The target was a rhodanese domain-containing protein from the Vibrionaceae, or possibly one domain of it. The binding site lay in its loops, mostly along a proline-rich stretch that offered both nonpolar side chains and exposed backbone.

Target sequence: MNSQIKGMQKCVKSAILLCFCAFSVMAETNKVSEPEPDNYRTENYRASVPYSLIGATVIETPQALKQFMTLHDPLLIDVYPAPNKPDNLLKTTLWIEPRRETLPNALWLANVGHGIMPDSLINLLKQNLPSDQAVVIFCEPNCWHSWNAAKRALELGAQDVVWYRAGVTGWKEAGFALETHTPIRP

The starting design was a helical minibinder of 68 residues: QMEEFKKALEYIRAKGAKDFEKALEKLLERLQQAADDGNEDEYDSVAAQIKDLIAQFISMEEFAKQHQ

This is the structural model for those sequences.
């Protein structure tokens, strides 16, 4: 008698609820696209990213980020990659750092979002993590570098990590101001 | 090969890369001055710097394509 009641409760009510959820919720979201991996991404950094990062607050839109910035005044860290100076340049040749339009007051910590990095880049990220302030870590839409850097910030002991998923492109498309920066390096 | 370097300047200018444009313009002025002075050592040195600057720009374009 108890097993039949348990089976009916599982079968009937779940099916009805899924039917209504599929109609409304499928129009609202499709959040199951990329599962959150256990480890850092090490290749194909522009593939679809997860919707979550365990231990981080996730901000999806530039409008939500702008509201968060107004309320909390966080440190902003852009982790979009930059090319390195080649070892073989003539010493008389001027090296010109790349320029990037990013969020105003952001620190462009280039190359701290790789899955495998030398201690110098890990230390660069660590040195810039605040102890008494939120940190917002971002790059672009579908940019695993920002997911990686946010995860590493958590593992380095940062207490208030925000992962902003829409990146600089989202910020620009929302019509918000940009500022030109060069990379910060070790 | 002054003409090839001037074509590179036009390409860089069309891309809006102002830092590279400014740096290449200054090197081209030095190259012309070295040619006018008959200073072969300066000419060769500046030509090598121009080639490196152009290679830097092309390398940065390739990097950007890889990260789109």
């Amino acid at each position: 008698m108890n097993s039949q009641i348990k089976g009916m409760q599982k079968c009937v009510k779940s099916a009805i609820l899924l039917c209504f959820c599929a109609f409304s919720v499928m129009a609202e979201t499709n959040k199951v696209s990329e599962p959150e991996p256990d480890n850092y991404r090490t290749e194909n950094y522009r593939a679809s990213v997860p919707y979550s990062l365990i231990g981080a607050t996730v901000i999806e839109t530039p409008q939500a980020l702008k509201q968060f910035m107004t309320l909390h005044d966080p440190l902003l860290i852009d982790v979009y990659p930059a090319p390195n100076k080649p070892d073989n340049l003539l010493k008389t040749t001027l090296w010109i750092e790349p320029r990037r339009e990013t969020l105003p007051n952001a620190l462009w910590l280039a190359n701290v979002g790789h899955g495998i990095m030398p201690d110098s880049l890990i230390n660069l990220l660590k040195q810039n993590l605040p102890s008494d302030q939120a940190v917002v870590i971002f790059c672009e839409p579908n940019c695993w570098h920002s997911w990686n850097a946010a995860k590493r910030a958590l593992e380095l002991g940062a207490q208030d990590v925000v992962w902003y998923r829409a990146g600089v492109t989202g910020w620009k498309e929302a019509g918000f101001a940009l500022e030109t920066h060069t990379p910060i390096r070790p | 090969q002054m003409e090839e370097f001037k074509k590179a300047l036009e390409y860089i200018r069309a891309k809006g890369a102002k830092d590279f444009e400014k740096a290449l313009e200054k090197l081209l002025e030095r190259l012309q001055q070295a040619a006018d002075d008959g200073n072969e050592d300066e000419y060769d040195s500046v030509a090598a710097q121009i080639k490196d600057l152009i290679a830097q720009f092309i390398s940065m374009e390739e990097f950007a394509k890889q990260h789109q």

All structures and outcomes described here were computed, not measured.

The binder's third helix supplied most of the starting interface. Its Q49 rested against target T92, and its D52 sat against target L90 and T93, hydrogen bonding to both. Binder L53 met target I96, while binder Q56 touched target W95 and hydrogen bonded to the backbone on either side of it. Farther along, binder M60 covered target W95 and P98, binder F63 lay across target P81 to P83, and binder H67 reached target R46, Y80 and P81. From the second helix, F20 touched target I96 and D19 formed a salt bridge with target R99.

Each trial made one or more replacements in the binder, starting from the best design so far, called the template.

The first trial, E4Y with A35K, was predicted to leave the binder about as able to bind as before. These positions, in the first and second helices, made no lasting contact with the target before or after. Binder D19 stopped packing against target R99, at no evident net cost. The starting design remained the template.

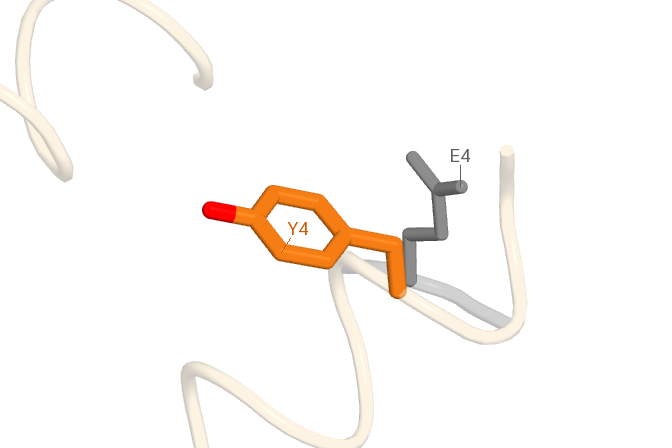
The E4Y replacement, with the old side chain gray and the new one orange; target residues are blue in close-ups, but none was near enough to draw here. Throughout, dashed lines are the polar contacts of just the one model drawn; some don't hold up in repeat predictions, and the text doesn't count them.

With D52M, the binder was expected to bind less readily. Aspartate had hydrogen bonded to target T93 and the backbone of target L90, whereas methionine only leaned on T93. Its largely nonpolar side chain could not stand in for a carboxylate, which probably explained the loss. The template kept D52.

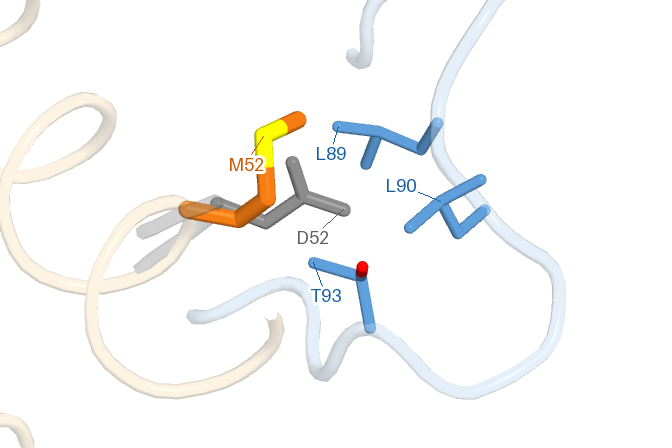
D52M beside target L89, L90 and T93.

Next came D52Y, and predicted binding worsened sharply. Tyrosine touched target L89 and T93 but made none of the aspartate's hydrogen bonds, and binder Q49 lost contact with target T92. The bulky ring may have disturbed the local fit as well as removing the polar contacts. It was discarded.

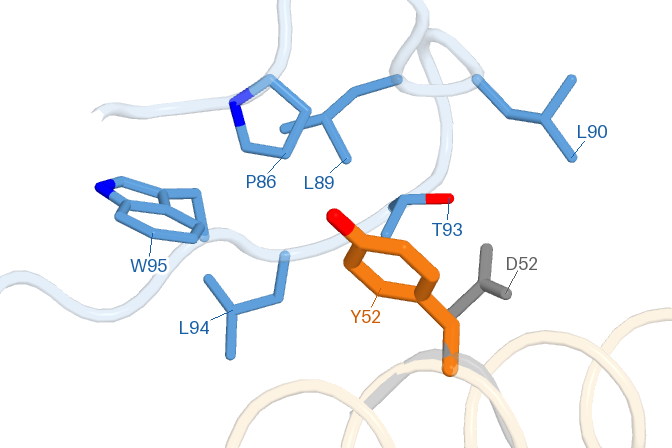
D52Y among target residues including L89, L90, T93 and W95.

For modelled binding, S59L was beneficial. Serine, in the third helix, had made no steady contact, but leucine reached target P83, P86 and W95. Proline rings and tryptophan offer nonpolar faces, and leucine appeared to cover a patch that serine was too short and polar to use. This variant became the template.

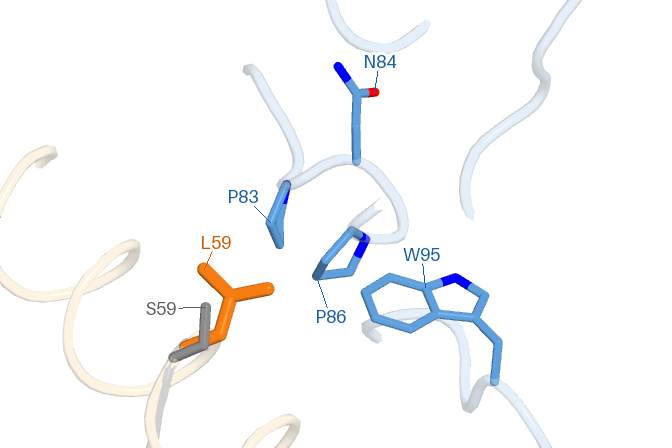
S59L with target P83, N84, P86 and W95.

Together, Q56V and H67Y made little difference to predicted binding. Valine kept the glutamine's contacts with target L89 and W95 but lost its hydrogen bonds to the backbone of target L94 and I96. Tyrosine, near the binder's end, gave up a backbone hydrogen bond to target Y80, packed more broadly across target R46, Y80 and P81, and hydrogen bonded to target H145. Either the effects cancelled or both were small, and the template was unchanged.

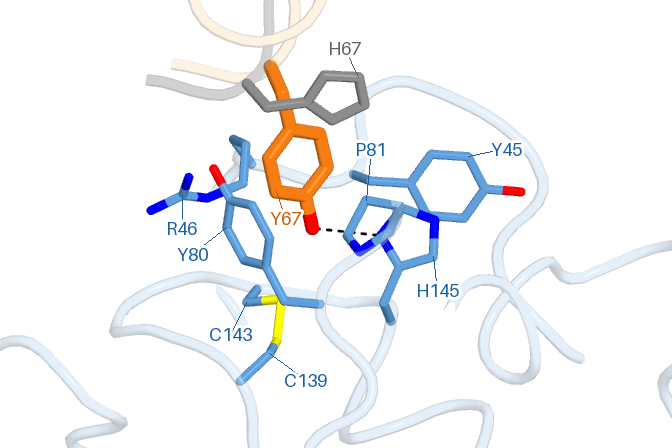
H67Y near target R46, Y80, P81 and H145.

The variant carrying H67Y alone was computed to bind about as tightly as the template. Tyrosine made the same contacts as in the previous trial, so its wider reach brought no net benefit. The comparison also suggested that Q56V had cost little, at least alongside Y67. The template kept its histidine.

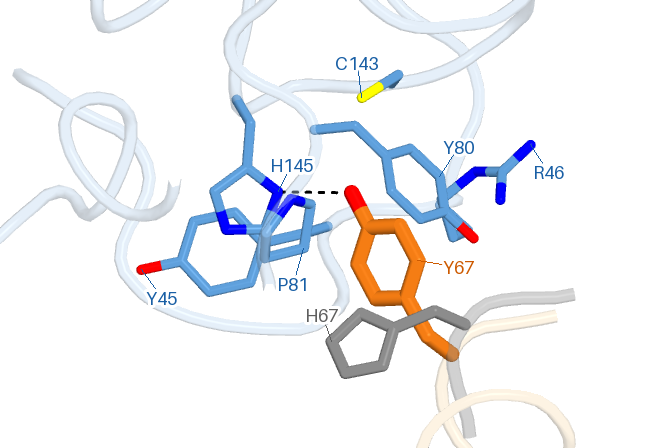
H67Y with target Y45, R46, Y80, P81, C143 and H145.

Combining D19I with D52F was predicted to leave the binder far less able to bind. Isoleucine touched target I96 and R99 but could not form the salt bridge. Phenylalanine spread over target P86, L89, T93 and W95 without the aspartate's hydrogen bonds, while binder L59 lost its hold on P86 and W95. The ring may have competed with leucine for that surface, although the damage could not be assigned to either replacement alone. Neither was kept.

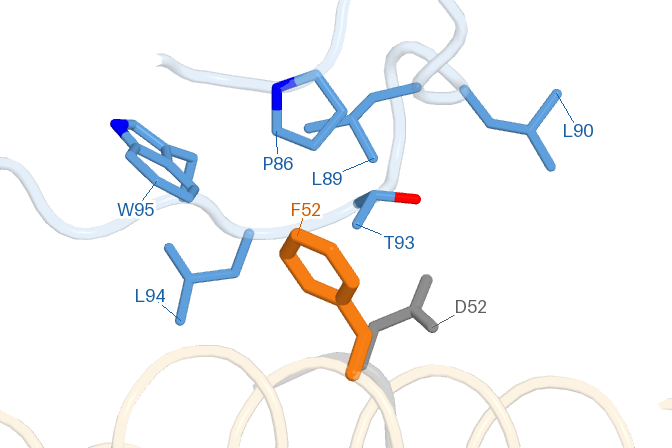
D52F among target residues including P86, L89, T93 and W95.

With F63Y, the modelled binder bound less readily. Tyrosine lay on target P81, A82 and P83 as phenylalanine had, and added a hydrogen bond to the A82 backbone, so the contacts did not explain the decline. One possibility was that removing water from the hydroxyl cost more than the new bond returned. F63 stayed.

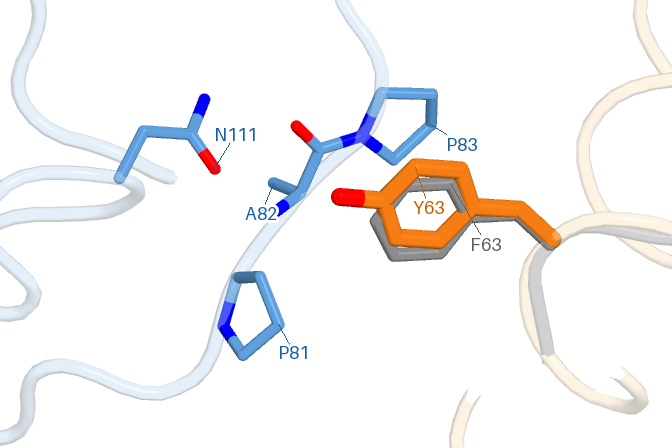
F63Y with target P81, A82, P83 and N111.

When F63W was tried, predicted binding worsened too. Tryptophan touched the same target residues, P81, A82 and P83, and gained no new partner for its extra bulk. The contacts again gave no clear cause, but this surface seemed to suit the smaller, plain ring of phenylalanine, which the template retained.

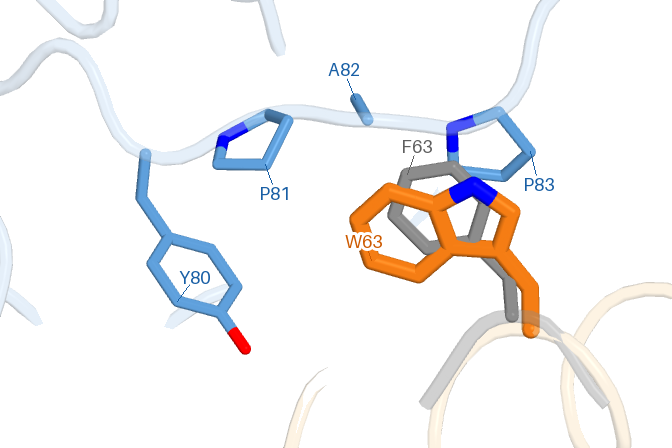
F63W with target Y80, P81, A82 and P83.

For predicted binding, D52E with F63R was very harmful. The variant could not be placed reliably on the target, so its contacts were unknown. Glutamate lengthened the side chain that had bonded to target L90 and T93, and arginine put a charge where a ring had met target prolines. Either could have been responsible, and both were dropped.

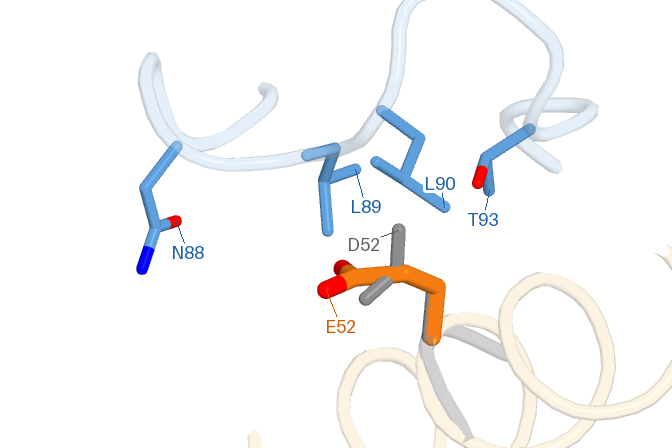
D52E, with the variant laid onto the earlier design's pose, beside target N88, L89, L90 and T93.

The pair Y11E and Q49L made the binder bind better in the prediction. Position 11, in the first helix, had no stable target contact with either side chain. Binder Q49 had only grazed target L90, T92 and T93 in the template, whereas leucine settled against T92 and T93, plausibly using the threonines' methyl groups. That was the visible change at the interface, but a contribution from Y11E could not be excluded. Both replacements entered the template.

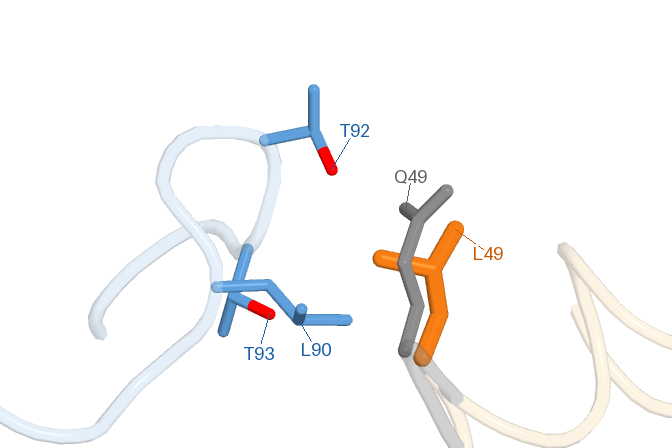
Q49L beside target L90, T92 and T93.

The variant with Q56E and M60V was computed to bind far less tightly than the template. The original residues had gripped the loop around target W95, but the variant moved to another surface. There binder E56 hydrogen bonded to target E60 and T61, and binder V60 touched target A64, Q67 and F68. A new charge beside the loop backbone and a shorter side chain at position 60 may each have undermined the original fit. The pair was rejected.

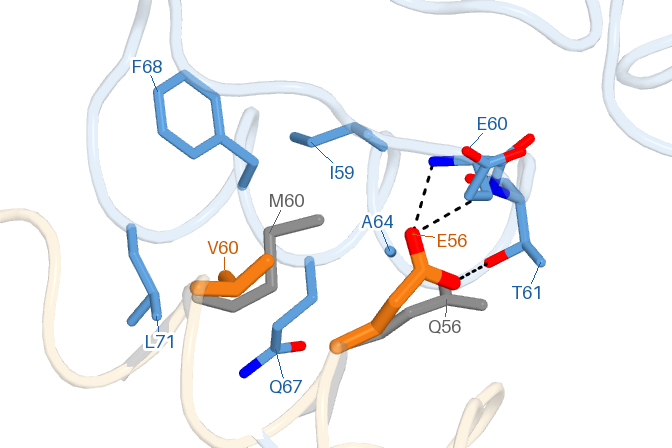
Q56E and M60V, with the old binder laid onto the new pose, near target E60, T61, A64, Q67 and F68.

L59K was expected to leave the binder much less able to bind. Leucine had covered target P83, P86 and W95, while lysine merely brushed P86. A flexible, charged side chain seemed a poor match for this nonpolar patch, and the template kept L59.

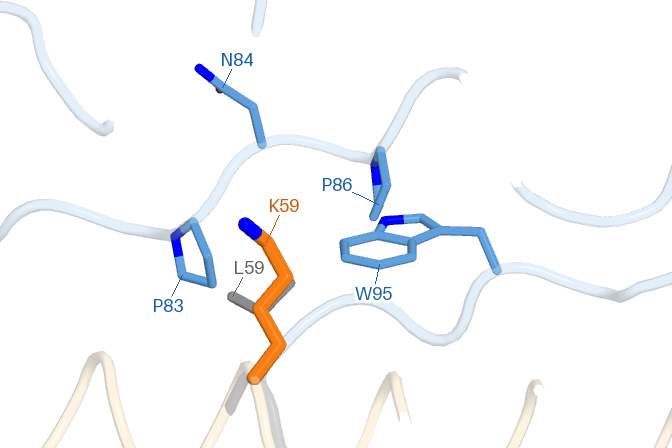
L59K with target P83, N84, P86 and W95.

With L59W, the binder was predicted to bind far less readily. Tryptophan retained leucine's partners and added a hydrogen bond to the backbone of target N84, but binder L49 lost contact with target T93. These changes hardly explained so large a decline. Perhaps the big ring shifted the helix, which would mean that size mattered here along with nonpolar character. Leucine again stayed.

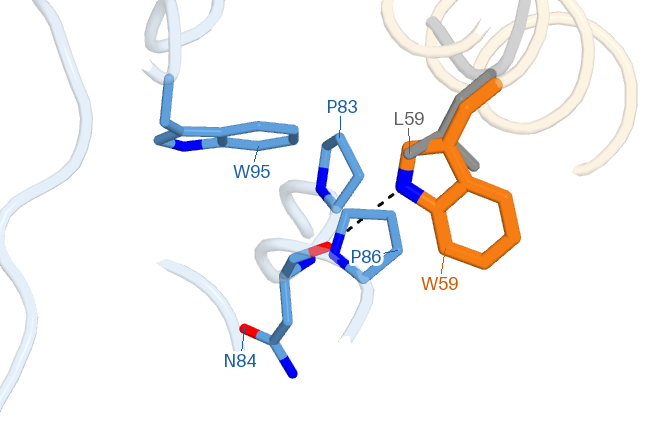
L59W with target P83, N84, P86 and W95.

F63Y then returned on the updated template, and computed binding worsened again. As before, tyrosine kept the contacts with target P81, A82 and P83 and bonded to the A82 backbone. The preference for phenylalanine had survived the changes at binder positions 11 and 49, and the template stood.

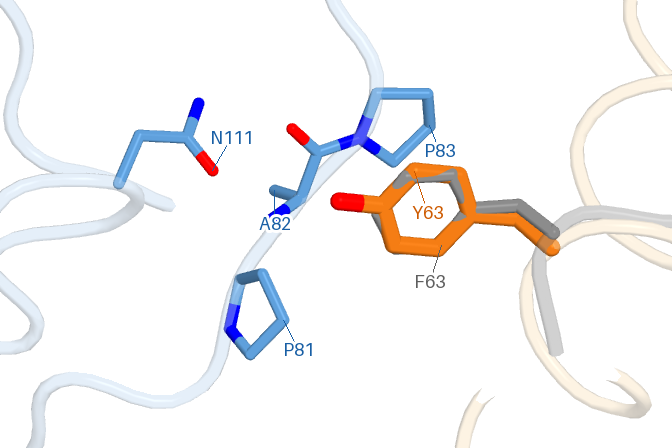
F63Y beside target P81, A82, P83 and N111.

For modelled binding, F20D with L49F was severely harmful, and no dependable arrangement of the complex emerged. Aspartate replaced the ring that had touched target I96, and phenylalanine added bulk where leucine had met target T92 and T93. Lost nonpolar contact, crowding or disturbed packing between the binder's helices were all possible causes. Neither replacement was carried forward.

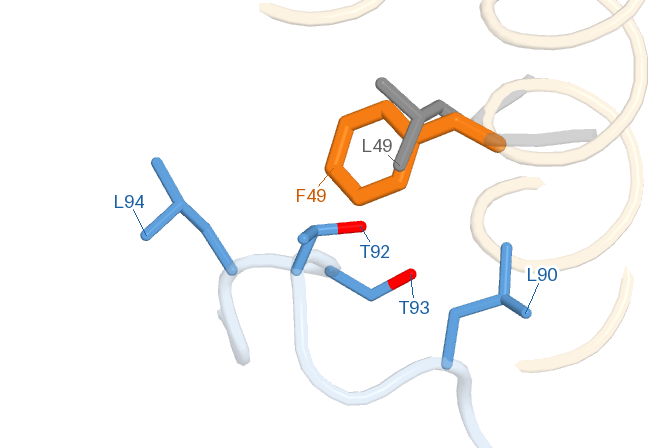
L49F, with the variant laid onto the earlier design's pose, beside target L90, T92, T93 and L94.

Together, A55R and M60Q improved predicted binding. Alanine, in the third helix, had made no persistent contact, whereas the long arginine hydrogen bonded to target N88, including its backbone. Glutamine lost methionine's contact with target P83 but stayed against target W95 and P98 and added a hydrogen bond to the backbone of target I96. Both appeared to supply polar partners for the exposed loop, though their separate contributions were not tested. This variant became the template.

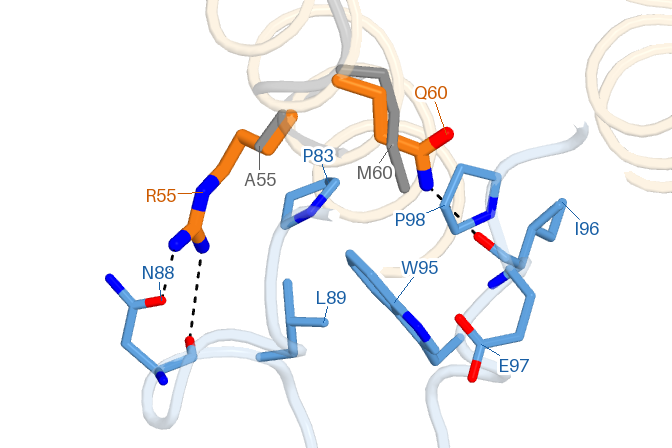
M60Q and A55R among target residues including N88, W95, I96 and P98.

That template was the best design overall. It carried Y11E, Q49L, A55R, S59L and M60Q, and it was predicted to bind far better than the starting design, with a confidently modelled interface.

Final sequence: QMEEFKKALEEIRAKGAKDFEKALEKLLERLQQAADDGNEDEYDSVAALIKDLIRQFILQEEFAKQHQ

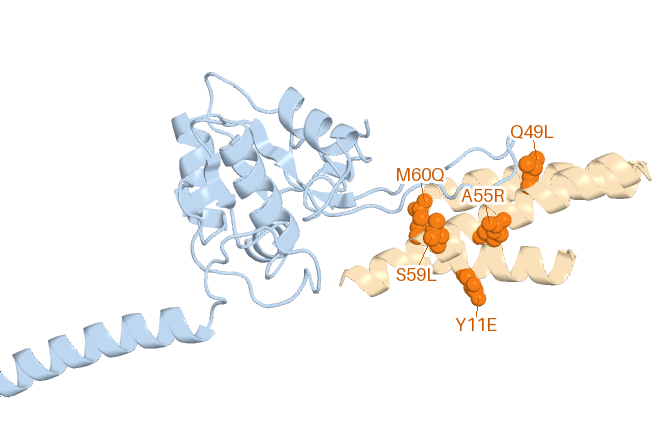
The whole final complex, with the target pale blue, the binder pale orange and the side chains that differ from the start shown as orange spheres.

The predictions favored a helix laid along the target's loops, combining moderately sized nonpolar side chains with hydrogen bonds to the target backbone. They favored leucine at binder position 59, against target P86 and W95, and phenylalanine at 63, across target P81 to P83. At binder position 52 they favored aspartate, bonded to target L90 and T93. Leucine at 49, arginine at 55 and glutamine at 60 were also supported, though only through paired replacements. Binder D19, F20, L53, Q56 and H67 completed the interface, with some apparent freedom for tyrosine at 67 and, alongside it, valine at 56.

The predictions disfavored trading the hydrogen bonds of D52 for nonpolar bulk, placing lysine or tryptophan at 59, and enlarging the ring at 63. New charges at binder positions 20, 56 and 63 appeared only in pairs that fared very badly, and so called for caution. Added contacts alone were an unreliable guide, since several larger rings gained a hydrogen bond without improving predicted binding.